# Fitting a minibinder to the strands and loops of a bacterial cupin

The site on this bacterial cupin domain-containing protein posed a mixed chemical problem. Made largely of loops, it presented backbone groups that needed hydrogen-bond partners alongside proline, aliphatic and aromatic side chains. A binder had to cover the greasy surfaces without leaving the polar groups stranded.

Target sequence: MADSLKQEVKIERLIETSNAWDGSSLPAYPQTQPVITINKYTFPPHSVTNLHLHKIINCGVILRGTLTVVSEDGTSKSFHAGDPIVETVGTIHHGENRGDEDVVVLMFYAGDGITPLSFPADNQSK

Starting minibinder, 88 residues: SAREAAREEARDLLRAGARNLARYLARERGEDPDEVVGPSNGIDIEIDAQERIRQDRYYLREAEAQGLEEEFADMLRAARRAIERLSQ

Structure prediction before any mutation:
């Protein structure tokens, strides 16, 4: 089939959701002046990050490799290059790169300029 | 009670924050964070100076809101002492 007879800006909806990857409900957007942050993270091969959580909406896309995200209860999901990710908010989790190459992730944070992008968590706390 | 649960949750947050401060300061001095505060579950996610400042302000505000200022100050002093011991 001829797939370029009409030119237009093409759309591919990668995700549309009110829930994070673990099924949990997302919080509301900030009602104050927003402060947007975009970070690019590189996970070394065979790496496991420390435990952390978010108190703000964050989402993004995997640019390279496969990221596995594991929640506190052991639930996990893997995201491949090109996949969108909507991170859990309020749930302790960590990221893993189980592969032999770098994982590169682009993350957007819907912040308020006051709330940190993430919070460290300590499994050894009480 | 809900108030007691919120305060205990804040205490846990502050404790984790103080440990994370110690790890950050160790890296700033060129030292291994695991040597300062002990091994962790994995590797750290980098934070820059701007994000460090945001965290510090947030933790202080949370400590004030929950009446944990002195307890948090103790946690911070302990974190700094751990780093000073490694510098000898």
């Amino acid at each position: 089939m001829a797939d370029s007879l009409k030119q237009e800006v093409k759309i591919e909806r990668l995700i549309e959701t009110s829930n994070a990857w673990d099924g949990s409900s997302l919080p509301a957007y900030p009602q104050t002046q927003p402060v947007i942050t975009i970070n690019k993270y590189t996970f070394p091969p065979h790496s496991v990050t420390n435990l952390h959580l978010h108190k703000i909406i964050n989402c993004g896309v995997i640019l390279r490799g496969t990221l596995t995200v594991v929640s506190e209860d052991g639930t996990s999901k893997s995201f491949h290059a090109g996949d969108p990710i909507v991170e859990t908010v309020g749930t302790i989790h960590h990221g893993e790169n189980r592969g032999d190459e770098d994982v590169v992730v682009l993350m957007f944070y819907a912040g308020d300029g006051i709330t940190p992008l993430s919070f460290p968590a300590d499994n050894q706390s009480k | 009670s809900a108030r007691e649960a919120a305060r205990e949750e804040a205490r846990d947050l502050l404790r984790a924050g103080a440990r994370n401060l110690a790890r950050y300061l160790a890296r700033e001095r060129g030292e291994d964070p695991d040597e300062v505060v002990g091994p962790s579950n994995g590797i750290d996610i980098e934070i820059d100076a701007q994000e460090r400042i945001r965290q510090d302000r947030y933790y202080l505000r949370e400590a004030e809101a929950q009446g944990l200022e002195e307890e948090f100050a103790d946690m911070l002093r302990a974190a700094r002492r751990a780093i000073e011991r490694l510098s000898q």

Binder loop residues 40 to 45 ran alongside target V48 to N50, while binder helices 1 and 3 met the target loop from G113 to D122. All structures and outcomes here were computed predictions, not measurements. Each design was built on the best one so far, called the template.

## 1. N20->D

As a variant of the template, N20->D was predicted to bind about equally well. Both side chains rested against target P120 from helix 1, suggesting that this contact was indifferent to the added charge. The template stayed unchanged.

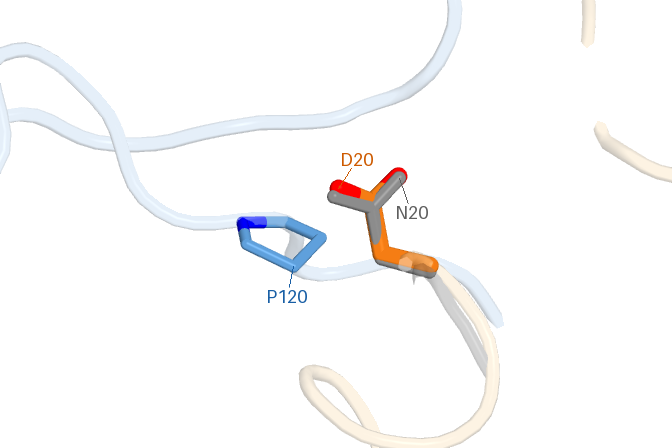
Binder N20->D beside target P120, with the old side chain gray, the new one orange and target residues blue. In every panel, a dashed line is a polar contact in that particular model; the discussion ignores those that don't recur across predictions.

## 2. A16->L and G42->A

The pair A16->L and G42->A was modelled as strongly affinity-reducing and was dropped. In helix 1, A16 had nestled against target P120 and A121, whereas leucine only grazed them and D122. In the binder loop, alanine still touched target N50 but lacked glycine's backbone hydrogen bond to it, and binder N41 lost its own. The added methyl may have distorted the loop, though neither mutation was tested alone.

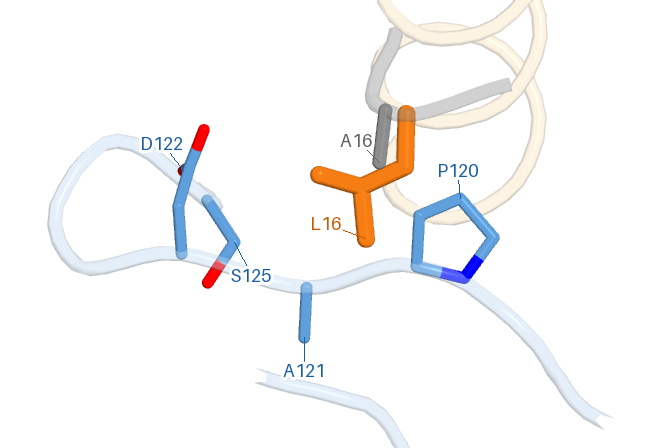
Binder A16->L with target P120, A121, D122 and S125.

## 3. L13->M and N20->D

Against the template, L13->M with N20->D gave better predicted binding. The partners stayed the same: target F119 for binder position 13, and target P120 for position 20. Since N20->D alone had been neutral, methionine was the likely source of the gain, perhaps because its flexible, polarizable thioether suited the aromatic ring. Both mutations entered the template.

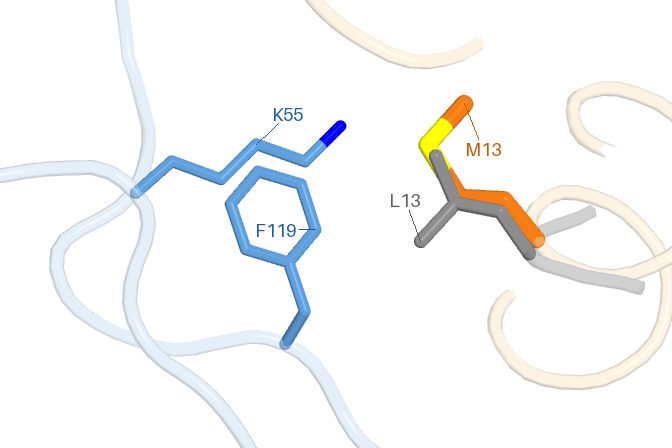
Binder L13->M with target K55 and F119.

## 4. E51->I

E51->I made a far weaker predicted binder than the new template. From helix 3, glutamate had lain against target L117 and hydrogen-bonded to its backbone. Isoleucine, whose side chain cannot make that bond, merely brushed target N39 and L117. Binder R54 also lost its packing with target T115 and P116, so the disturbance seemed to spread along the helix.

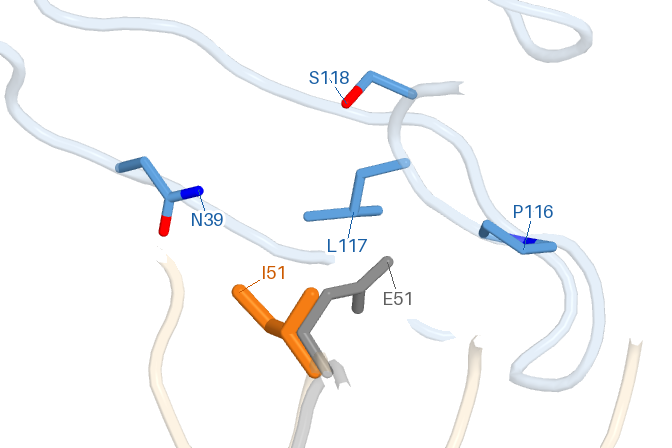
Binder E51->I with target N39, P116, L117 and S118.

## 5. R23->Q

The prediction classed R23->Q as affinity-reducing. This helix 1 arginine had only skimmed target N50, and glutamine found no lasting partner. Binder A16 meanwhile shifted from target P120 to A121. These small changes did not explain the loss.

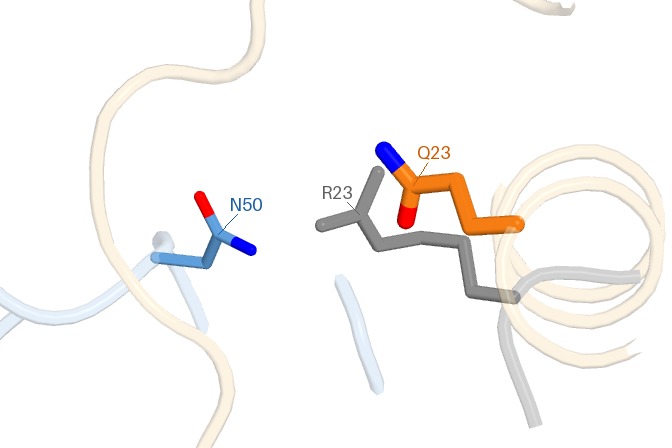
Binder R23->Q with target N50.

## 6. E51->A

Compared with the template, E51->A came out worse in predicted binding. Alanine gave up both the hydrogen bond and the packing with target L117, and binder A16 again moved from target P120 to A121. Both replacements of E51 thus pointed to the value of its hold on L117. Isoleucine's larger penalty may have reflected the extra cost of fitting a branched side chain.

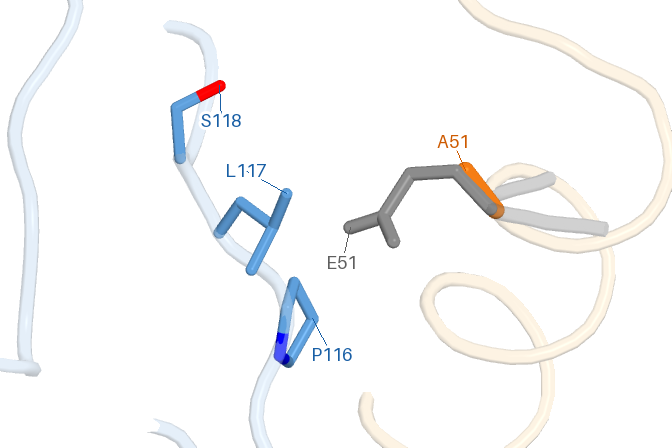
Binder E51->A with target P116, L117 and S118.

## 7. G42->N and R61->I

The variant carrying G42->N and R61->I was expected to bind far more weakly than the template. Asparagine lay along target V48, T49 and N50, but the backbone bonds from binder positions 41 and 42 to N50 vanished. Binder N41 also left target L51, and binder A16 left target P120. In helix 3, isoleucine lost arginine's glancing contact with target I114.

Both designs that replaced G42 broke the same bonds, suggesting that the loop needed glycine's small size or backbone freedom. Each carried a second mutation, however, so the blame remained uncertain.

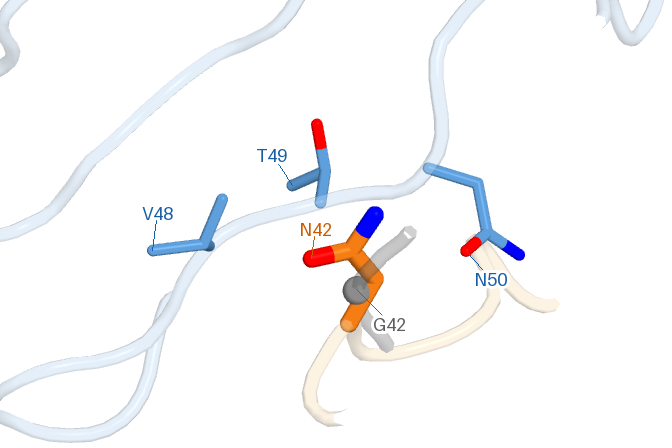
Binder G42->N with target V48, T49 and N50.

## 8. V37->I and I45->L

Together, V37->I and I45->L were computed to reduce affinity. Position 37, in helix 2, made no persistent target contact with either residue. In the loop, leucine kept target T49 but exchanged target Y41 for H52. Binder S40 and N41 lost their hydrogen bonds to target N50, with N41 bonding to the target L51 backbone instead, and binder A16 slid from target P120 to A121. Altered branching at position 45 plausibly displaced the loop, although its effect was not isolated.

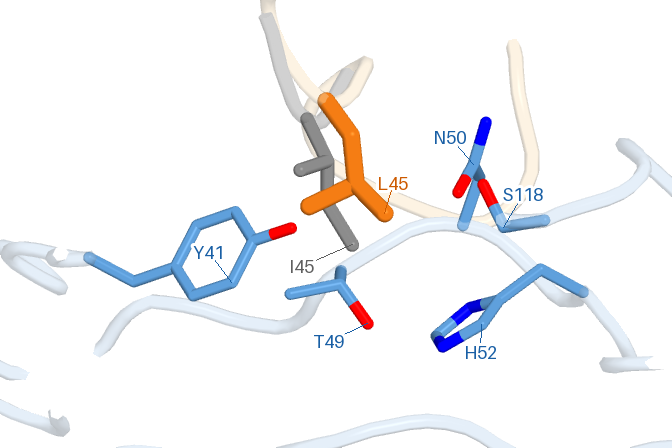
Binder I45->L with target Y41, T49, N50, H52 and S118.

## 9. R57->E

Set against the template, R57->E was predicted to bind better, and it was carried forward. Neither residue at this helix 3 position steadily touched the target. One turn away, however, binder R61 gained a hydrogen bond to the backbone of target I114. Reversing the charge may have replaced repulsion between arginines with an attraction that positioned R61. Elsewhere, binder A16 traded target P120 for A121, and binder N41 and Y59 drew away from target L51 and F119, respectively.

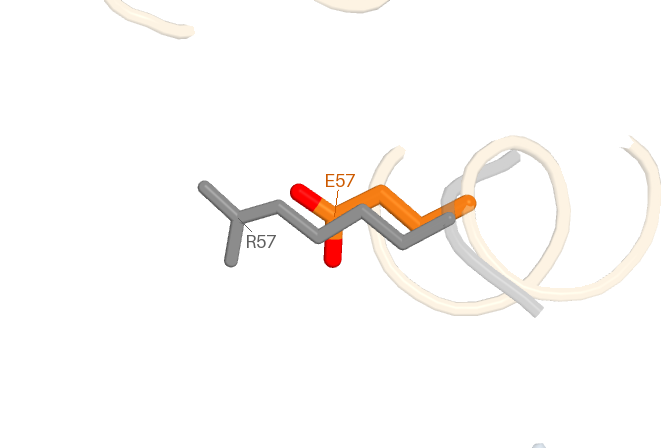
Binder R57->E, with no target residue close enough to be drawn.

## 10. D12->H

D12->H gave about as effective a predicted binder as the updated template and was not kept. Neither side chain engaged the target from this spot in helix 1, consistent with a position outside the interface.

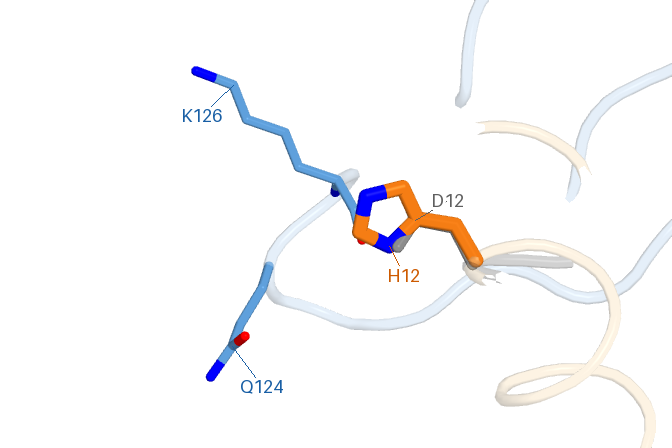
Binder D12->H with target Q124 and K126.

## 11. I43->S

I43->S was modelled as affinity-reducing. Serine preserved the binder loop's main-chain pairing with target V48 and N50 but lost isoleucine's contact with target P44. The backbone bond from binder N41 to target N50 also disappeared. The hydrophobic side chain probably both covered the proline ring and steadied the loop.

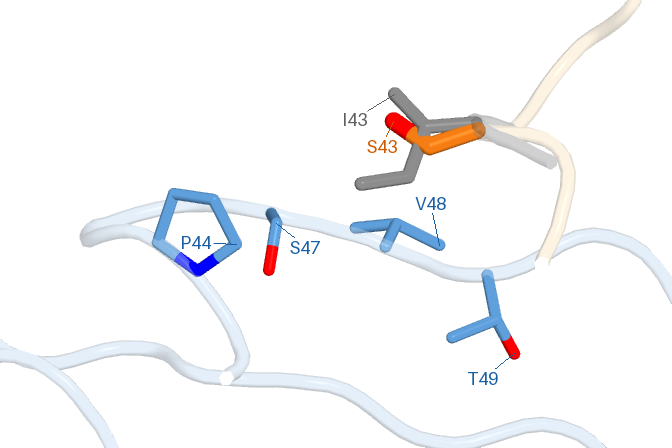
Binder I43->S with target P44, S47, V48 and T49.

## 12. S40->Y and Q55->Y

Relative to the template, S40->Y with Q55->Y fared far worse in predicted binding. Loop residue S40 had hydrogen-bonded to target N50, while Q55, in helix 3, had leaned on target P116 and bonded to the S118 backbone. The variant could not be placed reliably, leaving its contacts unknown. Either bulky ring might have crowded a close polar contact.

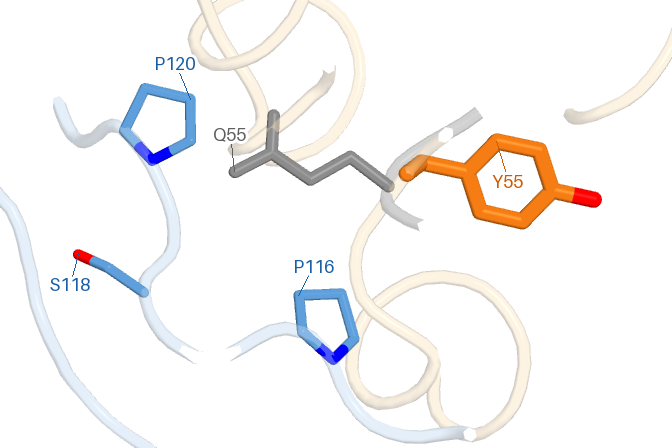
Binder Q55->Y, laid onto the earlier design's pose, with target P116, S118 and P120.

## 13. A16->N

The A16->N variant was expected to bind about as well as the template and was not adopted. Asparagine kept alanine's contact with target A121, added P120 and hydrogen-bonded to the target N123 backbone. Binder S40 gained a bond to target D122, while binder N41 settled against target L51 and D122 but lost its backbone bond to N50. Gains and losses may have cancelled.

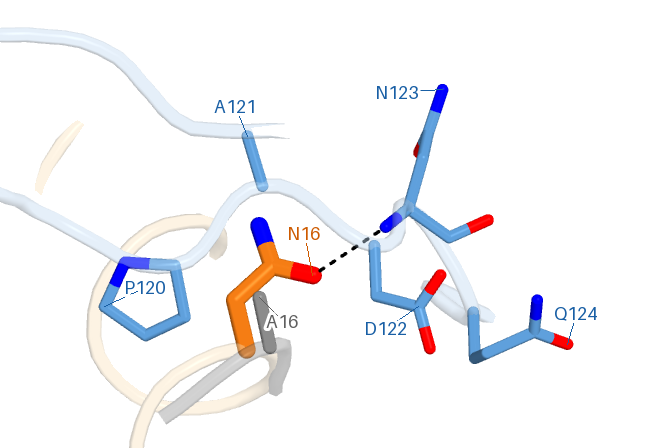
Binder A16->N with target P120 through Q124.

## 14. D20->E

D20->E was computed to be affinity-neutral, so aspartate stayed. The longer acid still sat against target P120, again suggesting an undemanding contact.

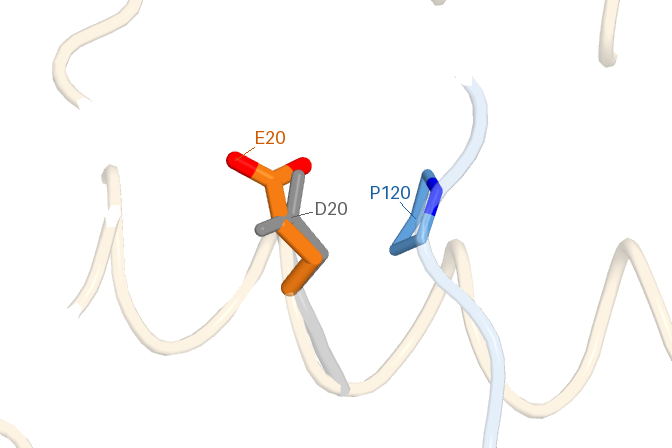
Binder D20->E with target P120.

## 15. A16->S

Measured against the template's prediction, A16->S was roughly equivalent, and alanine was retained. Serine stayed against target A121 and added hydrogen bonds to target Q124 and the N123 backbone, while binder N41 regained target L51. Such bonds near the target's chain end may simply have replaced bonds to water.

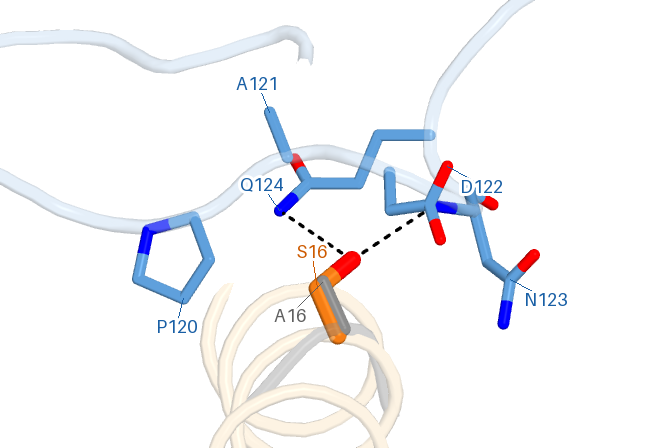
Binder A16->S with target P120 through Q124.

## 16. R54->F

As a variant of the template, R54->F was a far weaker predicted binder. From helix 3, arginine had stretched across target I114, T115 and P116 and hydrogen-bonded to the G113 backbone. No trustworthy binding arrangement emerged for phenylalanine. Presumably its rigid ring could replace neither arginine's flexible reach nor its polar tip.

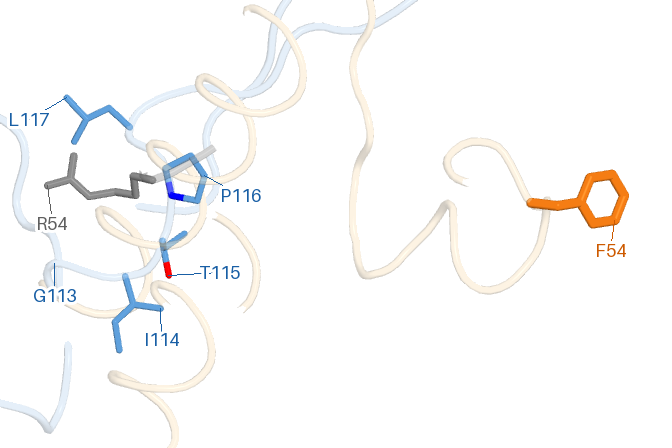
Binder R54->F, laid onto the earlier design's pose, with target G113 through L117.

## The final design and what the target wants

The best was design 9, carrying L13->M, N20->D and R57->E. It was predicted to bind far better than the start, with a confidently modelled interface.

Final sequence: SAREAAREEARDMLRAGARDLARYLARERGEDPDEVVGPSNGIDIEIDAQERIRQDEYYLREAEAQGLEEEFADMLRAARRAIERLSQ

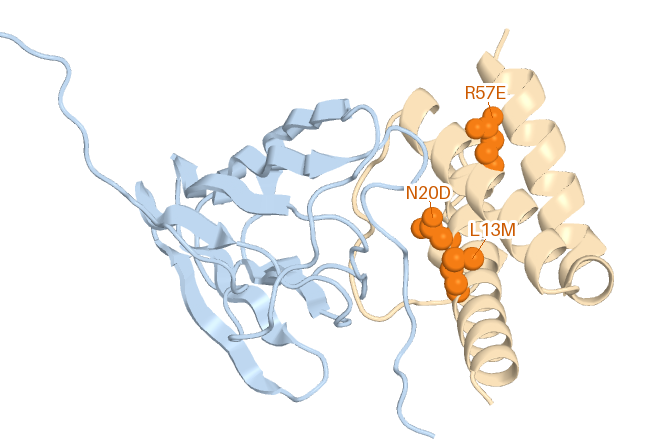
The final complex, with the target pale blue, the binder pale orange and side chains that differ from the start as orange spheres.

The predictions favored a binder loop that hydrogen-bonded to target N50 through residues 40 to 44, probably helped by glycine at 42. Hydrophobic side chains completed the fit, with binder I43 against target P44 and binder I45 against target Y41 and T49.

Along helix 3, they favored long polar side chains that reached the target backbone: binder E51, R54, Q55 and R61 bonded to target L117, G113, S118 and I114, respectively. Glutamate at binder position 57 appeared to help indirectly. Binder Y58 covered target T115, P116 and F119, and methionine seemed preferable to leucine at binder position 13, also beside F119.

Binder positions 12, 16 and 20 tolerated the polar substitutions tried, without predicted benefit. The changes to avoid were nonpolar replacements of binder E51 or R54, serine at 43, glutamine at 23 and, less certainly, leucine at 45 or added bulk at 40, 42 and 55.